User: How can a small protein cover a surface where greasy side chains lie among charged ones, without burying a charge unpaired? My target is aminopyrimidine aminohydrolase from Bacillaceae, possibly one domain of it.

Target sequence: MTQEQIKEVFIDYGYERWWDEIHHPLLSSGILDEVDQDVLAAFFEIYAFPVDEVCSFMEFAVHFSVFQRLYARGINMAWL

Starting minibinder, 67 residues: SKFKRFLRALRRRIRAAERAGKSLAQVAEMAANDTVEFYRENGVDVDDIPEEPKVFEIDGLKVTLQQ

A model of the two together, with the target as the first chain:
């Protein structure tokens, strides 16, 4: 994704405060460079973190990395 | 839900590990292990996560995430 595409997903899902806090390390890390918009959207939909509880970059990166490994395998992430 | 309770607990553990000065790689490994255990306890076998390490760079530091 481009920078603008990543920002769009954060804003559309209500995570604009997260974007404001973490976009510099997020973009610098390249963690989302090869990620489709619908994969990042699925992360926000499945994990459904409260938008007001802003992650640090480490928190986001850790959660997303675990999500991505499971999601890439096609594991049914049906939430119990 | 069980998953939401798991995520709240995991989130607290990640923040505690961050405060303790653990590296991103250490915290990611802890989170992966916790998540595998959560799914296993609930009847989902996820013990074979991809072997290829994911590498990303944070503020000029390279981080390798391993299974």
């Amino acid at each position: 994704m481009t920078q603008e595409q990543i920002k769009e997903v954060f804003i559309d899902y209500g995570y604009e405060r997260w974007w404001d806090e973490i976009h510099h390390p997020l973009l610098s890390s390249g963690i989302l460079d090869e990620v489709d918009q619908d994969v990042l959207a699925a992360f926000f939909e499945i994990y459904a973190f409260p938008v007001d509880e802003v992650c640090s970059f480490m928190e986001f990166a850790v959660h997303f990395s675990v999500f991505q490994r499971l999601y890439a395998r096609g594991i049914n992430m049906a939430w119990l | 839900s069980k998953f939401k309770r798991f995520l709240r607990a995991l989130r607290r553990r990640i923040r505690a590990a961050e405060r303790a000065g653990k590296s991103l790689a250490q915290v990611a490994e802890m989170a992966a292990n916790d998540t595998v255990e959560f799914y296993r306890e609930n009847g989902v076998d996820v013990d074979d996560i991809p072997e290829e390490p994911k590498v990303f760079e944070i503020d000029g530091l390279k981080v390798t995430l391993q299974q």

Advisor: It has to match both shape and charge. Every structure and outcome here comes from computational prediction, not measurement.

User: What happens on changing the binder's glutamine 66 to asparagine?

Advisor: Predicted binding is about the same. This loop position gains a backbone hydrogen bond to target Arg69, but the starting design remains the running best.

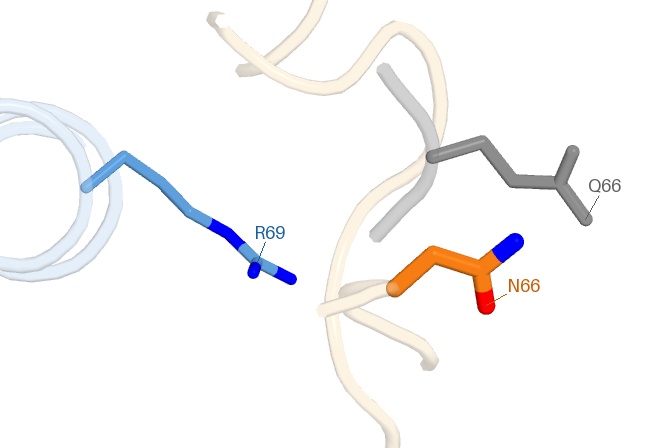
Glutamine 66 (gray, old) to asparagine (orange, new), with target Arg69 in blue. These views use one predicted model apiece and draw its polar contacts as dashes; only those that persist from model to model count as bonds in the text.

User: Alanine 31 to lysine and glutamine 67 to leucine?

Advisor: The calculation strongly disfavors this variant. Ala31, in the binder's second helix, grazes target Val62 and Val66, while Gln67 has no lasting partner. The variant cannot be placed reliably; perhaps a long, charged lysine fits badly beside those valines.

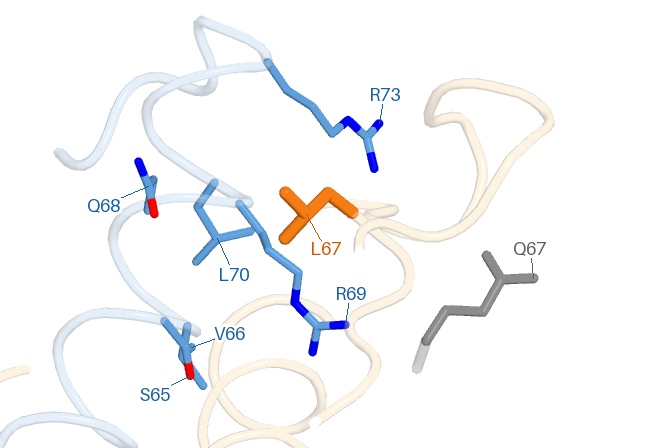
Glutamine 67 to leucine, overlaid on the earlier pose near target Arg69 and Leu70.

User: Lysine 4 to threonine and isoleucine 49 to lysine?

Advisor: This is expected to be a weaker binder. Loop position 49 trades packing against target Arg69 for a backbone hydrogen bond to Arg73, and position 4 loses a faint touch on target Ala48. Lysine may be unwelcome near those arginines.

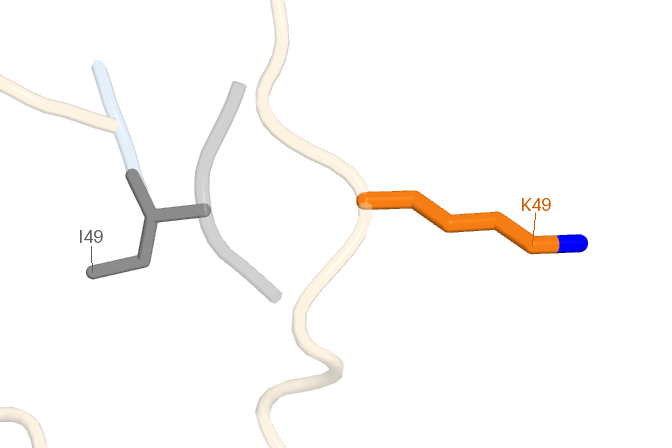
Isoleucine 49 to lysine, with no target residue close enough to draw.

User: Leucine 10 to lysine, arginine 11 to alanine and alanine 28 to leucine?

Advisor: A much weaker binder is expected. In the first helix, position 10 leaves target His63 to pair with Glu59, while position 11 loses its salt bridge and hydrogen bond to target Glu53. The binder shifts, its Leu28 only brushing target Ser56. The new charge pair apparently cannot offset the disruption.

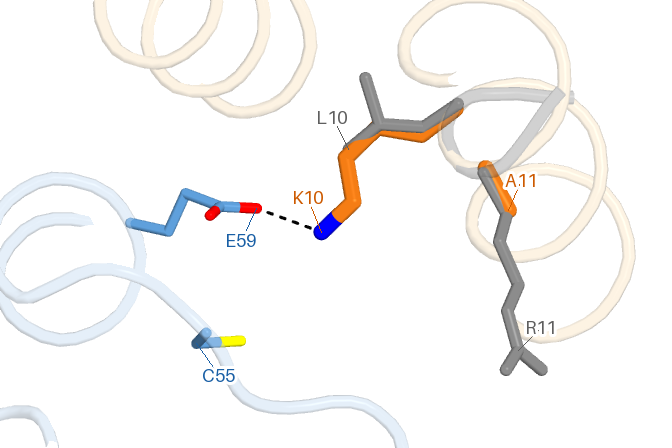
Arginine 11 to alanine and leucine 10 to lysine, with target Cys55 and Glu59.

User: Lysine 54 to glutamate and leucine 65 to phenylalanine?

Advisor: The calculation has no real preference. Of these strand positions, 54 loses a marginal contact with target Arg69, and 65 moves from target Ser65 and Arg69 to Ile31, possibly an even trade.

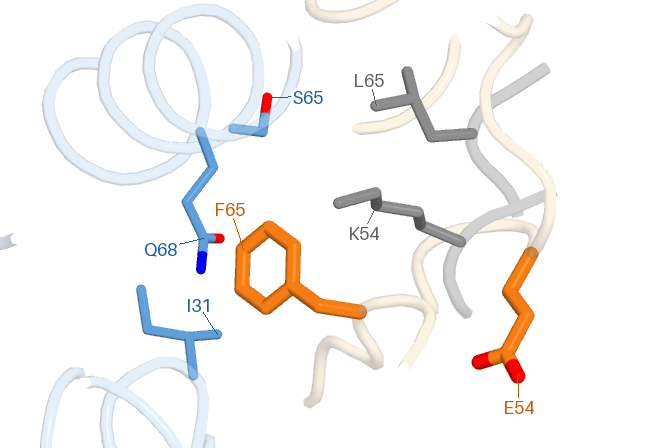
Leucine 65 to phenylalanine and lysine 54 to glutamate, with target Ile31, Ser65 and Gln68.

User: Alanine 32 to leucine?

Advisor: This is expected to be a stronger binder and becomes the running best. From the second helix, alanine hardly reaches target Val66 and Arg69, whereas leucine rests against both. It probably fills spare room beside the valine and the arginine's hydrocarbon stem.

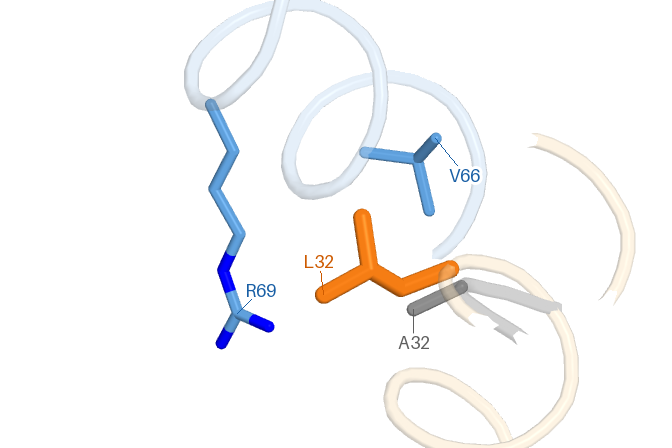
Alanine 32 to leucine, with target Val66 and Arg69.

User: Leucine 61 to phenylalanine and lysine 62 to glutamine?

Advisor: Expected binding hardly changes, so neither is kept. These second-strand positions have no steady hold on the target before or after.

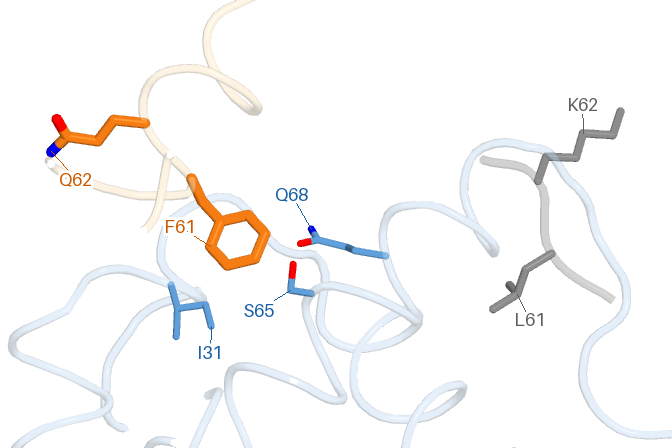
Leucine 61 to phenylalanine and lysine 62 to glutamine, with target Ile31, Ser65 and Gln68.

User: Isoleucine 14 to tyrosine?

Advisor: It is heavily disfavored by the calculation. Isoleucine, in the first helix, nestles against target Glu59, Val62 and His63. With tyrosine no dependable pose emerges, suggesting that its ring is too large for that space.

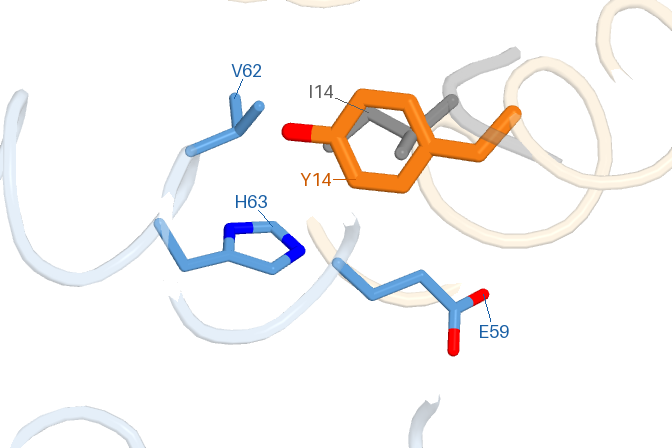
Isoleucine 14 to tyrosine, with target Glu59, Val62 and His63.

User: Alanine 28 to glutamate?

Advisor: The calculation puts it about level with the running best, which stands. This second-helix position goes from skimming target Val62 and Val66 to a salt bridge with Arg69. The cost of stripping water from both charges may cancel the gain.

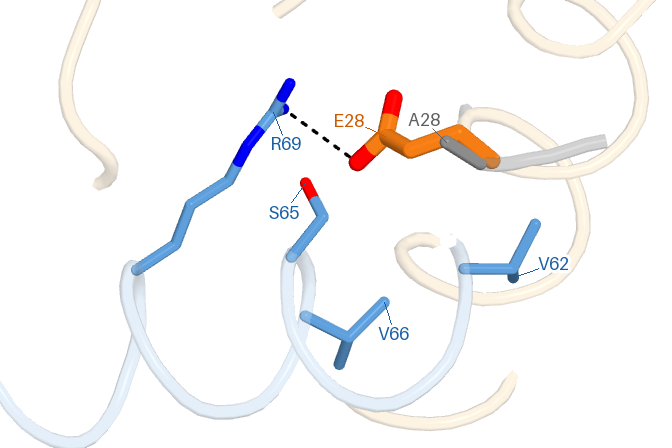
Alanine 28 to glutamate, with target Val62, Val66 and Arg69.

User: Lysine 4 to isoleucine, glutamate 18 to tryptophan and isoleucine 49 to glutamine?

Advisor: The calculation disfavors them. Tryptophan keeps position 18 against target Met58 but loses glutamate's hydrogen bond to Ser56. Positions 4 and 49 make little contact either way. Binder Leu7, Arg11 and Ile14 also lose contacts, so the first helix may sit less well.

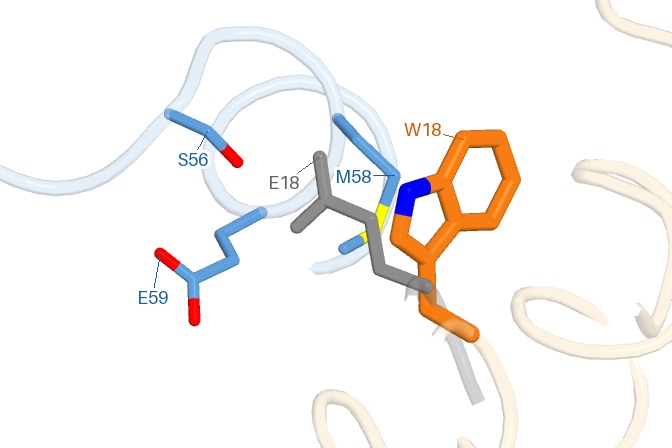
Glutamate 18 to tryptophan, with target Ser56, Met58 and Glu59.

User: Threonine 64 to isoleucine and glutamine 66 to asparagine?

Advisor: The pair is favored by the calculation and joins Leu32 in the running best. Previously unengaged, positions 64 and 66 now hydrogen-bond backbone to backbone with target Asn76 and Gly74, respectively. The pose shifts, bringing binder Ser1, Phe3 and Lys4 onto target Trp79. The side chains may encourage strand pairing indirectly, though Asn66 alone makes little difference in the starting design.

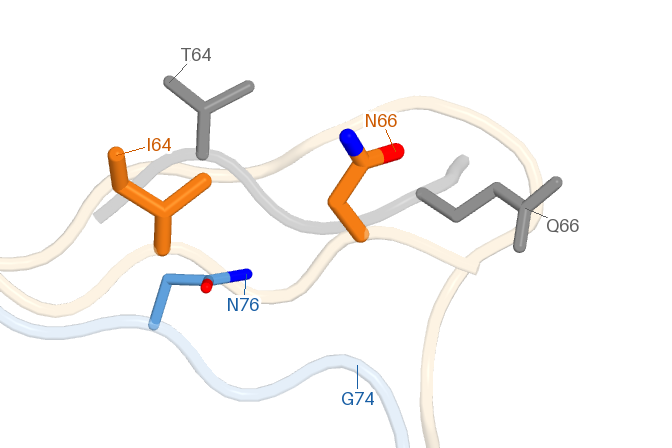
Threonine 64 to isoleucine and glutamine 66 to asparagine, with target Gly74 and Asn76.

User: Glutamate 18 to alanine, glutamate 29 to lysine and leucine 65 to isoleucine?

Advisor: This variant is expected to be a far weaker binder. The pose moves and each position loses a link to the target: 18 its hydrogen bond to Ser56, 29 its salt bridge with Arg69, and 65 its packing against Ile75. Any could matter, and lysine may also repel the arginine.

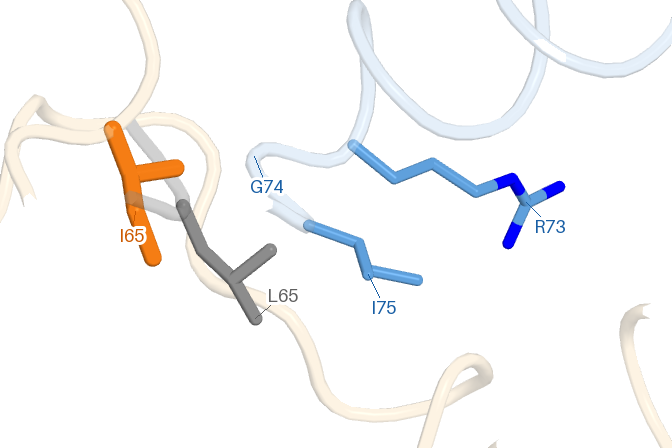
Leucine 65 to isoleucine, with target Arg73, Gly74 and Ile75.

User: Glutamine 26 to glutamate, leucine 32 to glycine and isoleucine 64 to threonine?

Advisor: The set is strongly disfavored by the calculation. Glycine gives up leucine's packing against target Val66, Arg69 and Leu70, and may loosen the helix. Position 64 loses its backbone bond to target Asn76, and the binder's first residues leave target Trp79. Position 26 stays unengaged.

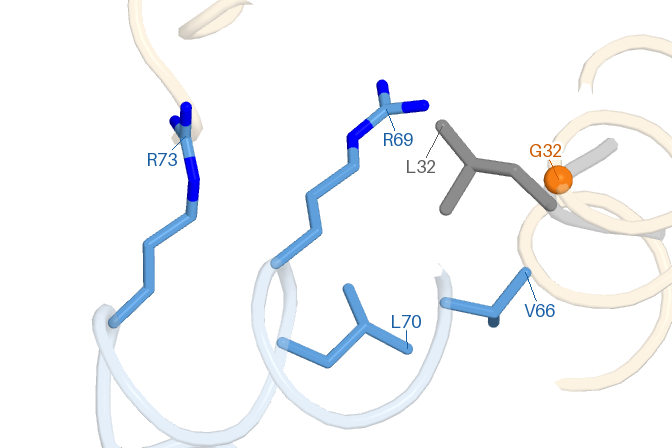
Leucine 32 to glycine, with target Val66, Arg69 and Leu70.

User: Valine 46 to isoleucine and aspartate 59 to glutamate?

Advisor: Predicted binding is essentially unchanged, and neither conservative loop edit is kept. Position 46 stays on target Ile75 and swaps Leu70 for a backbone hydrogen bond to Arg73. Position 59 still only grazes target Trp79.

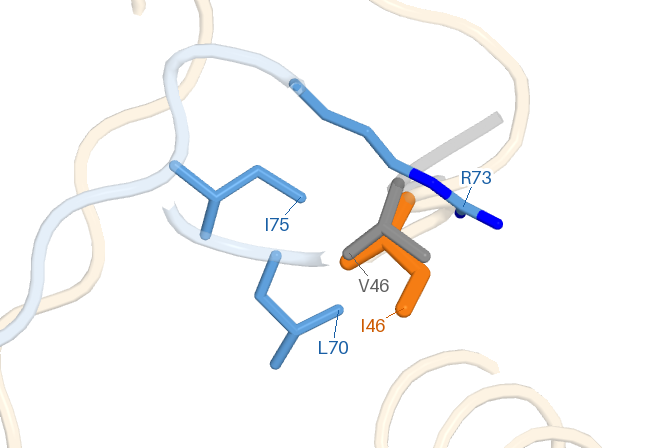
Valine 46 to isoleucine, with target Leu70, Arg73 and Ile75.

User: Leucine 7 to methionine, leucine 24 to proline and isoleucine 64 to valine?

Advisor: The expectation is a much weaker binder. Methionine keeps leucine's contacts with target Tyr47 and Phe49. Proline settles against target Met58 but may distort the second helix, and position 64 loses its backbone bond to target Asn76. Their effects cannot be separated.

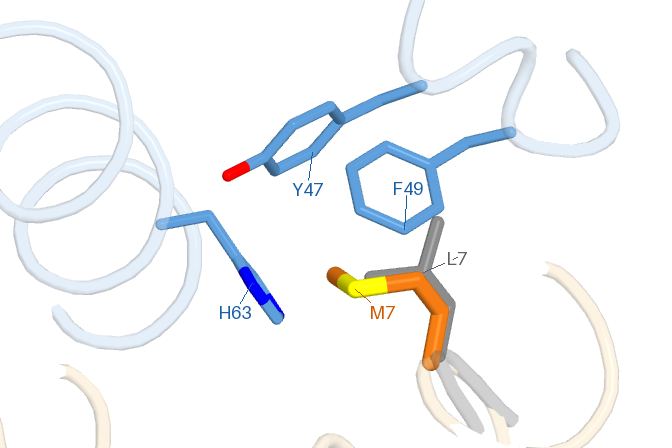
Leucine 7 to methionine, with target Tyr47, Phe49 and His63.

User: Alanine 28 to glutamate, leucine 32 to tryptophan and tyrosine 39 to phenylalanine?

Advisor: The calculation favors this variant, making it the running best. Tryptophan keeps leucine's contacts with target Val66, Arg69 and Leu70 and adds Arg73. Glutamate lies more fully against target Val62 and Ser65 than alanine does, and phenylalanine retains target Leu70. Binder Gln67 also gains a backbone bond to target Gly74. A broad aromatic ring plausibly suits the arginines, but no variant isolates it.

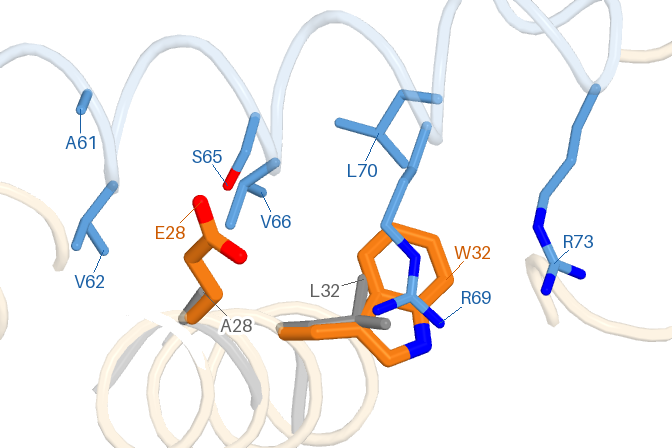
Leucine 32 to tryptophan and alanine 28 to glutamate, with target Val62, Ser65, Val66, Arg69 and Arg73.

User: Which design is best overall?

Advisor: That one, carrying Glu28, Trp32, Phe39, Ile64 and Asn66. It is expected to be a far stronger binder than the start, with a confidently modelled interface.

Final sequence: SKFKRFLRALRRRIRAAERAGKSLAQVEEMAWNDTVEFFRENGVDVDDIPEEPKVFEIDGLKVILNQ

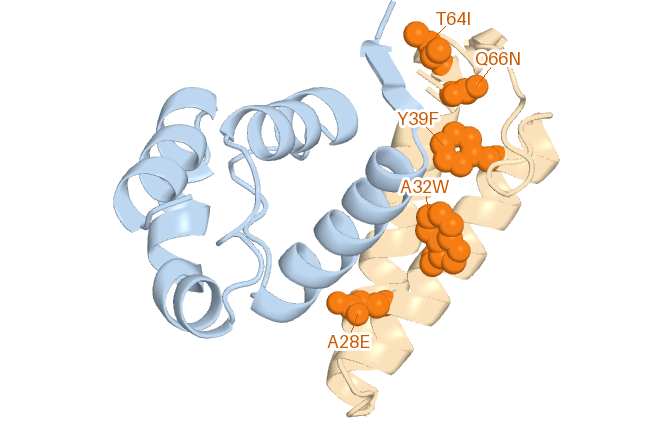
The final complex, with the target pale blue, the binder pale orange and changed side chains as orange spheres.

User: What does this target want from a binder?

Advisor: On the first helix, the predictions favor hydrophobic side chains at 3, 7, 10 and 14, covering target Trp79, Tyr47, Phe49, His63 and Val62. Beside them, binder Arg11 and Arg15 pair with target Glu53 and Glu59, and binder Glu18 hydrogen-bonds to target Ser56.

On the second helix, they favor a large hydrophobic residue at 32, the only gain traced to a single edit, alongside glutamate at 29 facing target Arg69. They also favor a strand paired with the target's backbone from Gly74 to Leu80, with Ile64, Leu65 and Asn66 on the binder's side.

They argue against tyrosine at 14 and, less certainly because the edits come in groups, against lysine at 10, 29, 31 or 49, glycine at 32, proline at 24, and replacing Arg11, Glu18 or Ile64.